Researcher: The target is the putative selenium metabolism protein YedF from Coriobacteriia, possibly just one domain of it: MSTCGCSHHNEAAQTADCNYVLFLSKDHLGEGAEELGKTLIAMALHTIAESGELPRYVLLMNSGVKLVAGSENEEAARWLQVMADNGTPVLSCGTCLNYYELGEALHVGEKSTMPAIMEHLRHADKVITL

The starting design is a 92-residue minibinder: PSAAEIEQVRQEAIALLEDMIASFIAQGAPEKDIQEIREALNLIKNKNLSPREMYEVLSDLIDSHSIMERASREQRRRMNKPLRILREMIAQ

The two are predicted to dock like this:
Amino acid sequence: MSTCGCSHHNEAAQTADCNYVLFLSKDHLGEGAEELGKTLIAMALHTIAESGELPRYVLLMNSGVKLVAGSENEEAARWLQVMADNGTPVLSCGTCLNYYELGEALHVGEKSTMPAIMEHLRHADKVITL
Amino acid sequence: PSAAEIEQVRQEAIALLEDMIASFIAQGAPEKDIQEIREALNLIKNKNLSPREMYEVLSDLIDSHSIMERASREQRRRMNKPLRILREMIAQ
């Protein structure tokens, strides 16, 4: 029986390795006011980083790579760094980093490839997309 | 980057890869995965590898779902430091 260590029926804030993947395809949460969306995604990442229920992987594509490269959202990068420091691989699409000319400005995690990112997504028990 | 800094990160990567090989053997991981880590270890032990080449060797392991899924959370954490240091050396 393979179960996620982040069960709602167990103690909250467990540090067990949970089998969900966090997929970040944008540098903001939802569609609406851009500044609000950037604030909300930083708040969501903060909540996850302090939950004790960390994702198996954080996968970033498209404008989501701006959360870990450059300087547009230092708060979001901080919480992603906390996840990385606790053993969650934070993987960014290399093509996307190159598009934004951020390949040399990656602050959190590592570059990855479309095949690898898709494989992590396909094998996840749960994918949370923000 | 100095030769001493490069040697330090090489030794940290070697220690991690040796631990991963032992761990994967103990858990009965597929021989293909163990062999891939062994090949990475042999390459990293080559003192002629540049920081960029060492980074590429370790990055190939990160791109393997099979290997990363079997690595413990602590082993995944230990990978962060060598990769970050090598990235910083390449950016110089």

Where does it sit?

Modeller: Everything I say about structures and binding comes from computation, not measurement. The binder's third, fourth and fifth helices lie across target strands carrying Tyr57, Leu91, Glu110 and Ser112. They also reach the target helix running through Ala116 to His123, the loop at Arg56, and the helix end and loop from Ala84 to Pro89. The starting design is our first reference, and any candidate that beats the reference replaces it.

Researcher: What's the likely effect of E69Q with R84Y?

Modeller: Likely a large loss in binding, with no reliable placement on the target. In the reference, binder Glu69 forms a salt bridge with target Arg56 and a hydrogen bond with Tyr57, while binder Arg84 only grazes target Glu110. Glutamine lacks the charge for that bridge, but either substitution could be responsible.

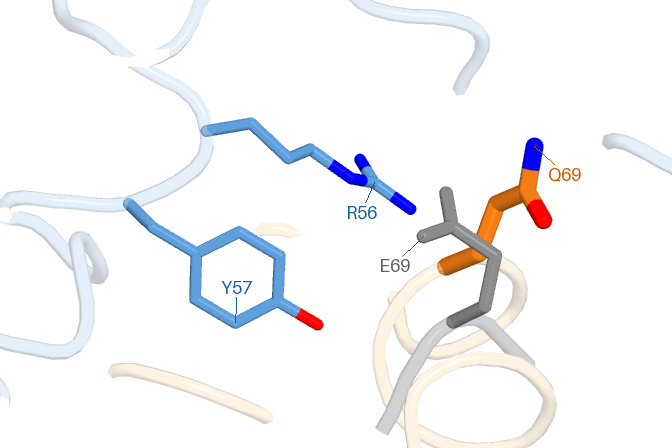
E69Q beside target Arg56 and Tyr57, with the old side chain gray, the new one orange and target residues blue. These views use one predicted model apiece and draw its polar contacts as dashes; the text goes by what most predictions agree on, which may be fewer bonds.

Researcher: Does predicted binding get worse or better with R73Y?

Modeller: Much worse, most likely, and the pose becomes uncertain. Binder Arg73, in the fifth helix, hydrogen-bonds to target Thr88 and the backbone of Asn86. A rigid tyrosine ring probably cannot reproduce arginine's flexible reach and multiple hydrogen-bond donors.

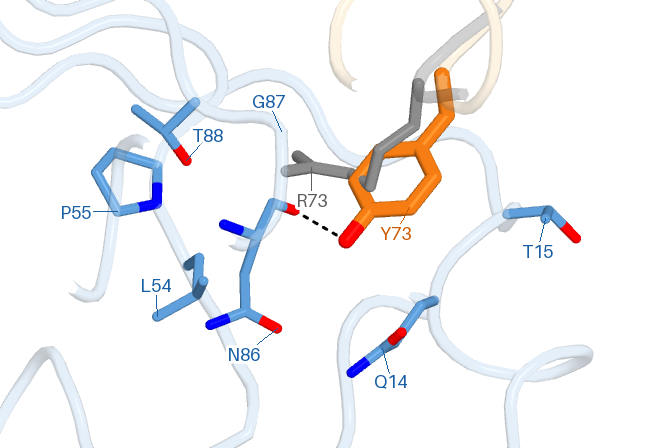
R73Y near target Asn86, Gly87 and Thr88.

Researcher: Is H65P an upgrade?

Modeller: Yes, a predicted upgrade, and it becomes the reference. Binder His65, in the fourth helix, lies against target Tyr57, Glu119, His120 and His123 and hydrogen-bonds to His120. Proline instead rests on Ala116, Glu119 and His120. Binder Asp63 moves off Ala116 and gains hydrogen bonds to target Thr113, while binder Glu69 loses its salt bridge. The compact ring may seat this helix more snugly.

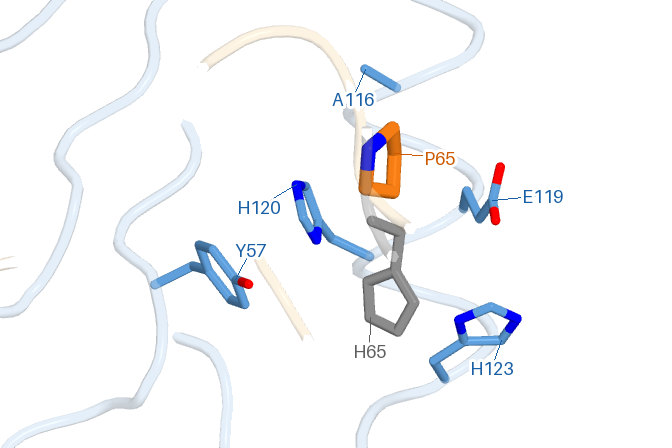
H65P with target Tyr57, Ala116, Glu119, His120 and His123.

Researcher: What's the likely effect of E69I with L83A?

Modeller: Likely a loss in binding. Binder Glu69 now hydrogen-bonds to target His120 and His123 and, through its backbone, to Arg56 and Tyr57. Isoleucine keeps only a contact with His123. In the fifth helix, alanine hardly reaches target Glu110, which Leu83 rests against, and binder Asp63 loses target Thr113 too. Both substitutions give up contacts, so I can't separate them.

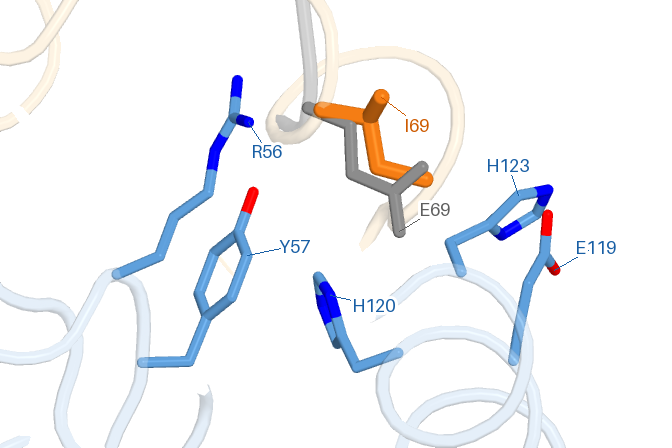
E69I with target Arg56, Tyr57, His120 and His123.

Researcher: Does L83E alone make predicted binding worse or better?

Modeller: Far worse, most likely, with no dependable pose. The substitution puts a negative charge where binder Leu83 lies against target Glu110. Repulsion between the acids, along with lost hydrophobic packing, is a plausible cause.

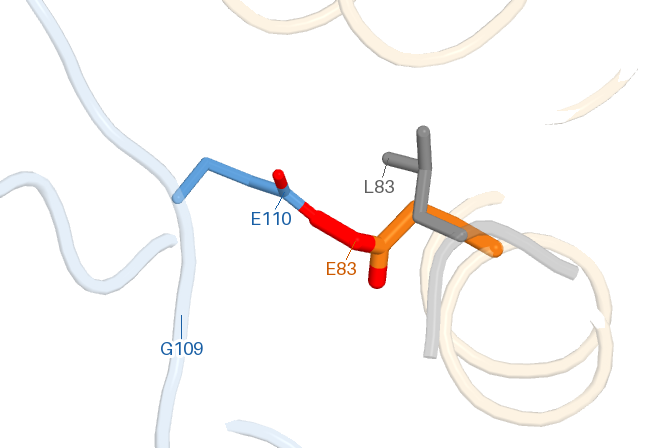
L83E beside target Gly109 and Glu110.

Researcher: Is D63Y with R87A an upgrade?

Modeller: No, a steep predicted downgrade, and the binder finds no convincing position. Binder Asp63, in the third helix, hydrogen-bonds to target Ser112 and Thr113. Binder Arg87, in the fifth, forms a salt bridge with target Glu110 and a hydrogen bond to the Gly109 backbone. Alanine can make neither and tyrosine may be too bulky, but their separate effects are unknown.

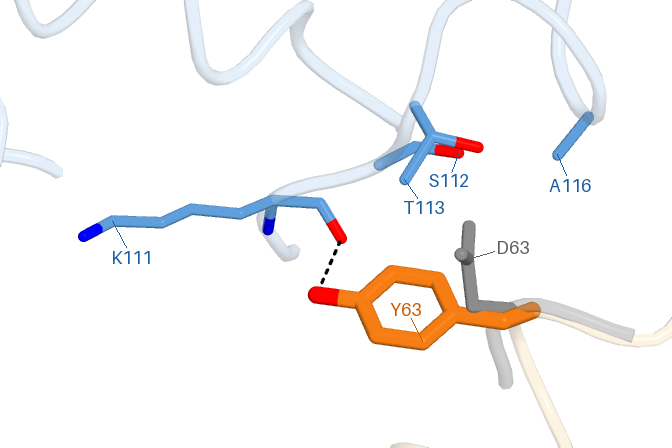
D63Y near target Lys111, Ser112, Thr113 and Ala116.

Researcher: What's the likely effect of L83Q with R87Y?

Modeller: Likely a large loss in binding, again without a trustworthy pose. Binder Leu83 and Arg87 both meet target Glu110, one by packing and one by charge. This candidate removes the hydrophobic side chain and the positive charge together, so either could matter.

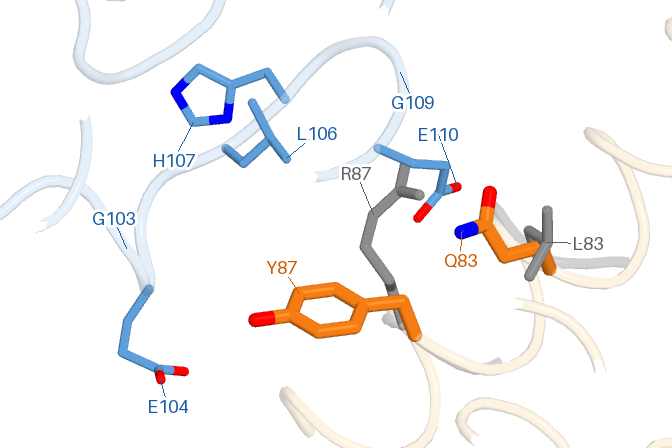
R87Y and L83Q laid onto the reference's pose, near target Leu106, His107, Gly109 and Glu110.

Researcher: Does predicted binding get worse or better with A71E and L83M?

Modeller: Much worse, most likely, and the placement is unresolved. Binder Ala71 sits in a loop and just brushes target Arg56. Glutamate might seem to suit that neighbor, and methionine preserves the hydrophobic character of binder Leu83 beside target Glu110. The contacts don't explain this result.

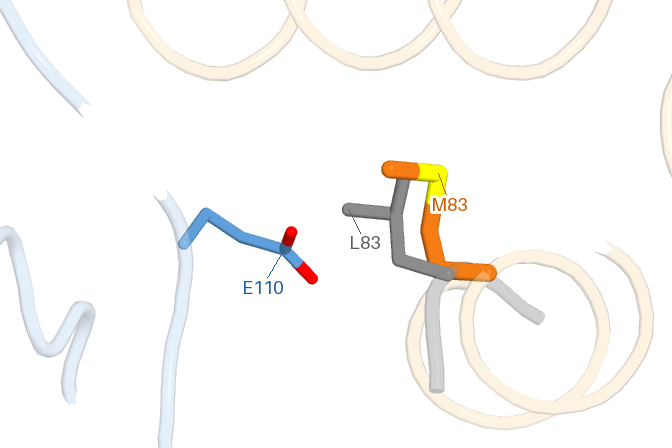
L83M beside target Glu110.

Researcher: Is L83S with R87K an upgrade?

Modeller: No, a predicted downgrade. Binder Lys87 keeps arginine's salt bridge to target Glu110 and its hydrogen bond to the Gly109 backbone. Binder Ser83 trades packing against Glu110 for a hydrogen bond, and binder Asp63 loses its packing on target Thr113. The trade may be a poor one, though lysine could also be the weaker partner.

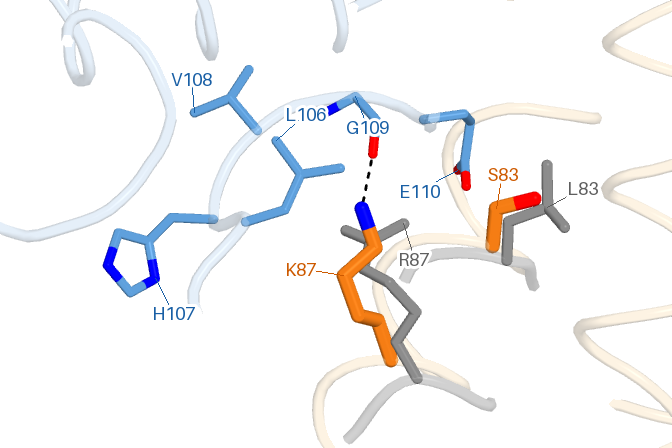
R87K and L83S near target Val108, Gly109 and Glu110.

Researcher: What's the likely effect of D63V with E69D?

Modeller: Likely a large gain in binding, and both substitutions enter the reference. Binder Val63 rests against target Ser112, giving up aspartate's hydrogen bonds there and at Thr113. Binder Asp69 leaves target His120 and His123, keeps the backbone bonds to Arg56 and Tyr57, and adds a side-chain bond to Tyr57. Binder Ile62 also gains target Pro89, and binder Arg84 gains target Gln81. The shorter acid and small hydrophobic group may let the surfaces fit better, but neither earns the credit alone.

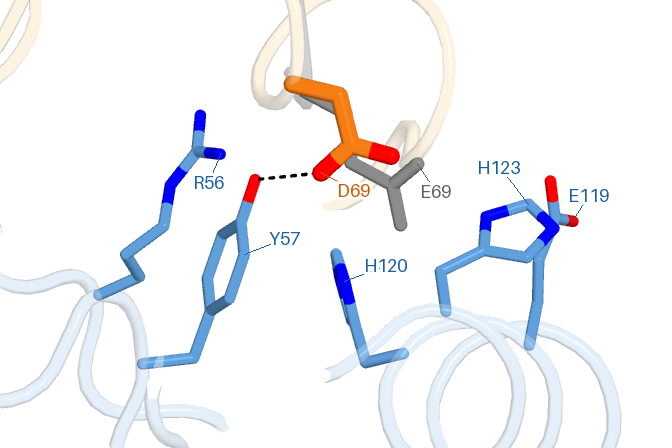
E69D with target Arg56, Tyr57, His120 and His123.

Researcher: Do S72T and P82D make predicted binding worse or better?

Modeller: Better, most likely, so this candidate is the new reference. Neither binder position, 72 in a loop or 82 in the fifth helix, touches the target steadily before or after. Nearby, binder Arg77 gains target Gly87, and binder Asn80 exchanges a hydrogen bond to target Asp85 for bonds to the Ala84 and Thr88 backbones. The effect looks indirect. Removing proline could relax the helix, although threonine may contribute too.

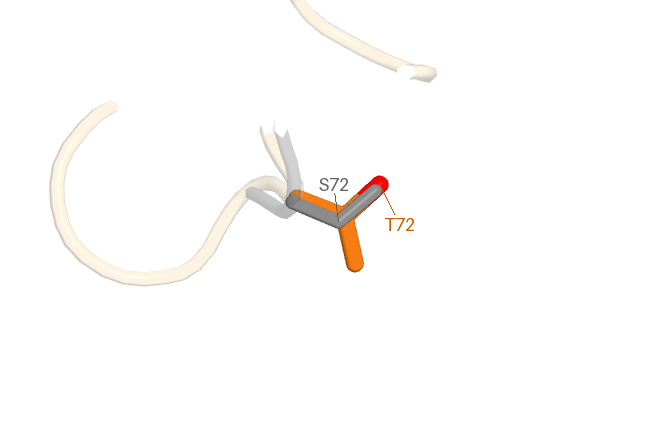
S72T, with no target residue close enough to be drawn.

Researcher: Is Y55P with N80D an upgrade?

Modeller: No, a major predicted downgrade that leaves the pose in doubt. Binder Tyr55 lies against target Glu110 and hydrogen-bonds to it, whereas proline lacks the hydroxyl and may distort the third helix. Binder Asn80 bonds to the target backbone at Ala84 and Thr88, and aspartate cannot donate to backbone carbonyls as an amide can. Either substitution might suffice.

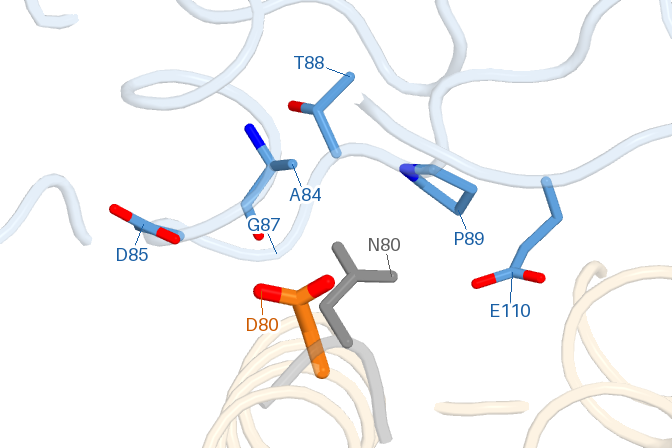
N80D near target Ala84, Asp85, Gly87 and Thr88.

Researcher: What's the likely effect of R87E?

Modeller: Likely a loss in binding. Binder Arg87's links to target Gly109 and Glu110 disappear, and glutamate only skims target Leu106. Binder Asn80 also stops packing against target Ala84, though binder Arg73 gains a bond to the target's Leu54 backbone. This suggests that position 87 benefits from a positive charge facing Glu110.

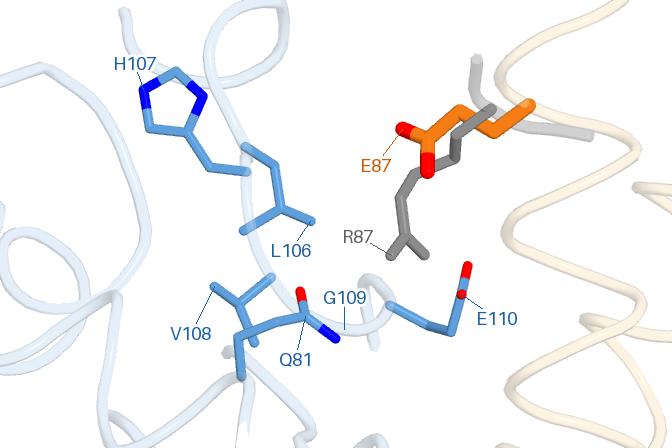
R87E near target Leu106, Gly109 and Glu110.

Researcher: Does predicted binding get worse or better with I62E?

Modeller: Worse, most likely. Binder Ile62, in the third helix, lies against target Pro89 and Glu110, and so does glutamate. The contact partners don't explain the difference, but an acid probably suits a proline ring and a neighboring acid less well than isoleucine does.

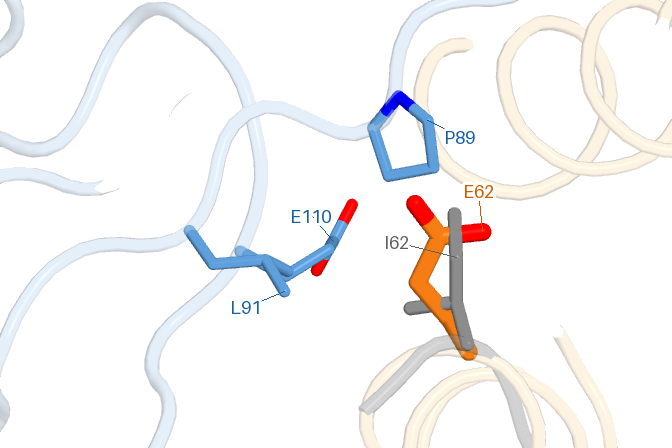
I62E with target Pro89, Leu91 and Glu110.

Researcher: Is R73F an upgrade?

Modeller: No, a large predicted downgrade. In this reference, binder Arg73 forms a salt bridge with target Asp17 and hydrogen-bonds to Thr88 and the backbones of Pro55 and Asn86. Phenylalanine merely leans on Thr15 and Asn86. As with tyrosine, a ring seems unable to replace that polar network.

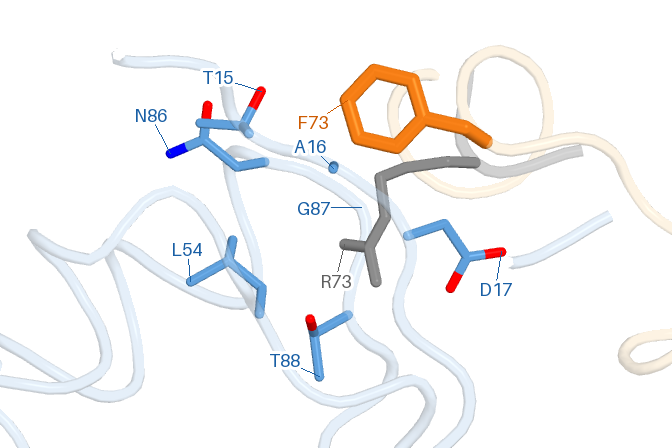
R73F among target Thr15, Asp17, Asn86, Gly87 and Thr88.

Researcher: What's the likely effect of D69S?

Modeller: Likely a loss in binding. Binder Ser69 keeps the backbone hydrogen bond to target Tyr57, but loses aspartate's side-chain bond to it and the backbone bond to Arg56. Binder Arg73 picks up the target's Leu54 backbone, apparently without compensating. A carboxylate seems to suit this spot, consistent with the glutamine and isoleucine candidates.

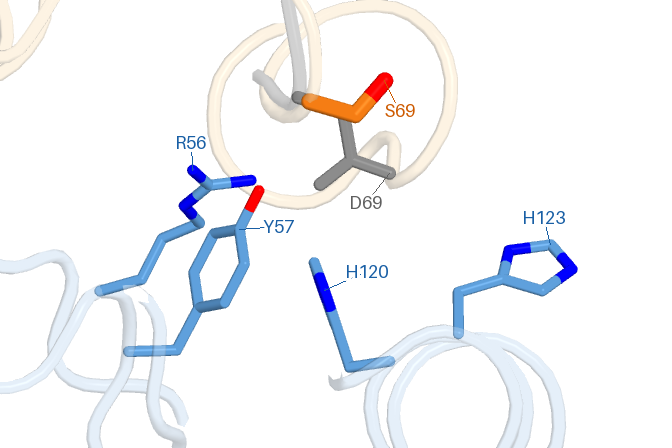
D69S with target Arg56, Tyr57, His120 and His123.

Researcher: Do I62L and R77E make predicted binding worse or better?

Modeller: Far worse, most likely. Binder Leu62 keeps isoleucine's contacts with target Pro89 and Glu110. Binder Arg77, in the fifth helix, spans target Asp85, Asn86 and Gly87, while glutamate touches only Asn86. Charge reversal near Asp85 is the more obvious suspect, but leucine's different shape can't be cleared.

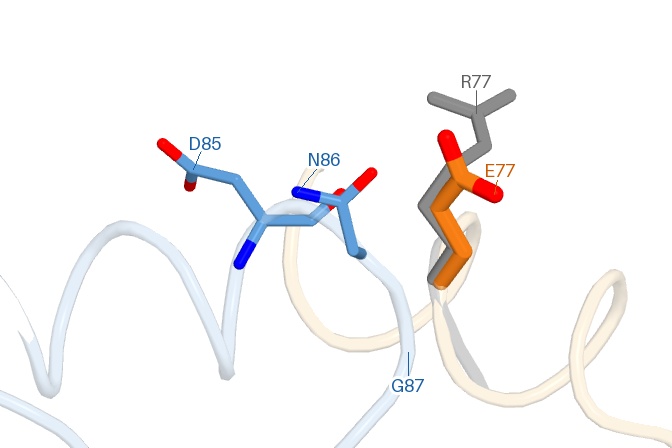
R77E beside target Asp85, Asn86 and Gly87.

Researcher: Is R73K with L83Q an upgrade?

Modeller: No, a severe predicted downgrade. Binder Lys73 scarcely reaches target Asn86 and Gly87, and arginine's salt bridge and hydrogen bonds are gone. Binder Gln83 still lies against target Glu110 and hydrogen-bonds to it, as does binder Ser59 by a new hydrogen bond, but binder Tyr55, Ile62 and Arg77 each lose packing. Charge alone may not be enough at position 73, though the glutamine clouds that reading.

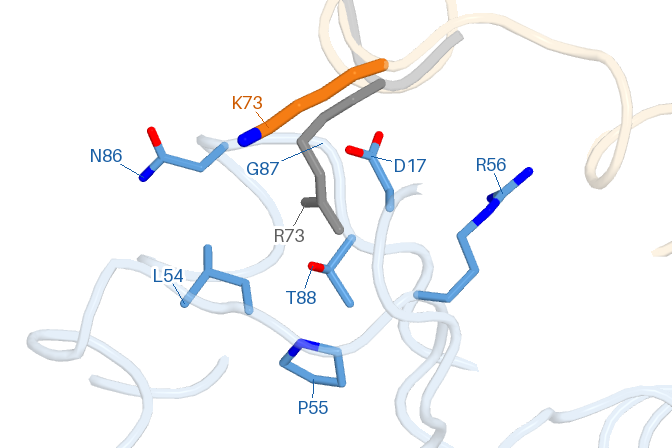
R73K among target Asp17, Pro55, Asn86, Gly87 and Thr88.

Researcher: What's the likely effect of R73K with R76F?

Modeller: Likely a large loss in binding, with no credible pose. Binder Arg76 lies against target Gly87, Pro89 and Arg56 and, like binder Arg73, forms a salt bridge with target Asp17. Phenylalanine would remove the like-charge encounter with Arg56, but also that bridge. With lysine possibly disrupting the neighboring network, the loss can't be assigned to one substitution.

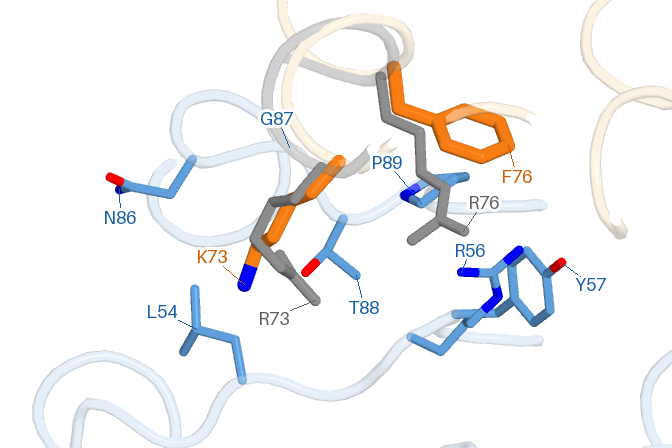
R73K and R76F near target Arg56, Asn86, Gly87, Thr88 and Pro89.

Researcher: Which design comes out best overall?

Modeller: The one carrying D63V, H65P, E69D, S72T and P82D. It is predicted to bind far better than the start, with a confidently modelled interface. Its sequence is: PSAAEIEQVRQEAIALLEDMIASFIAQGAPEKDIQEIREALNLIKNKNLSPREMYEVLSDLIVSPSIMDRATREQRRRMNKDLRILREMIAQ

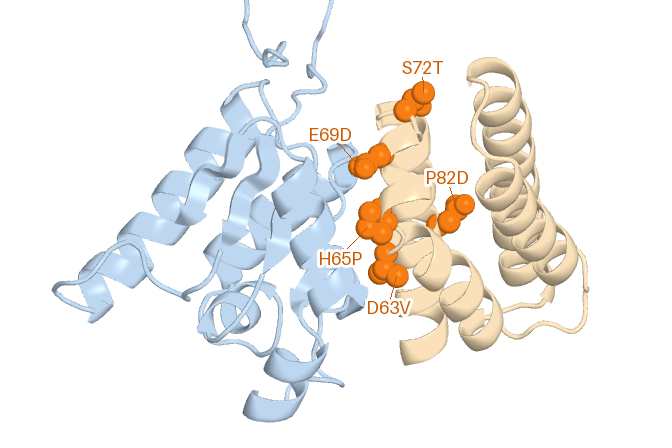
The final complex, with the target pale blue, the binder pale orange and side chains that differ from the start shown as orange spheres.

Researcher: What does this target want from a binder?

Modeller: The predictions favor a fifth helix rich in hydrogen-bond donors and positive charge. Binder Arg73 has the clearest support, joining target Asp17, Thr88 and nearby backbone groups. Binder Arg76, Arg77 and Asn80 cover the target's Ala84 to Pro89 stretch, though their substitutions all come paired with others. Around target Glu110, the preferred binder residues are arginine at 87 for the salt bridge, leucine at 83 and isoleucine at 62 for packing, and tyrosine at 55 for a hydrogen bond.

Elsewhere the predictions favor compact binder side chains: proline at 65 against the target helix, aspartate at 69 beside target Arg56 and Tyr57, and, with that aspartate, valine at 63 against target Ser112. Binder Thr72 and Asp82 appear to help as a pair without steady target contact.

They disfavor aromatic rings at binder position 73, acids at 62, 83 or 87 facing target Glu110, and losing the carboxylate at 69. Even conservative substitutions such as lysine for arginine deserve caution, since no candidate containing one improves predicted binding.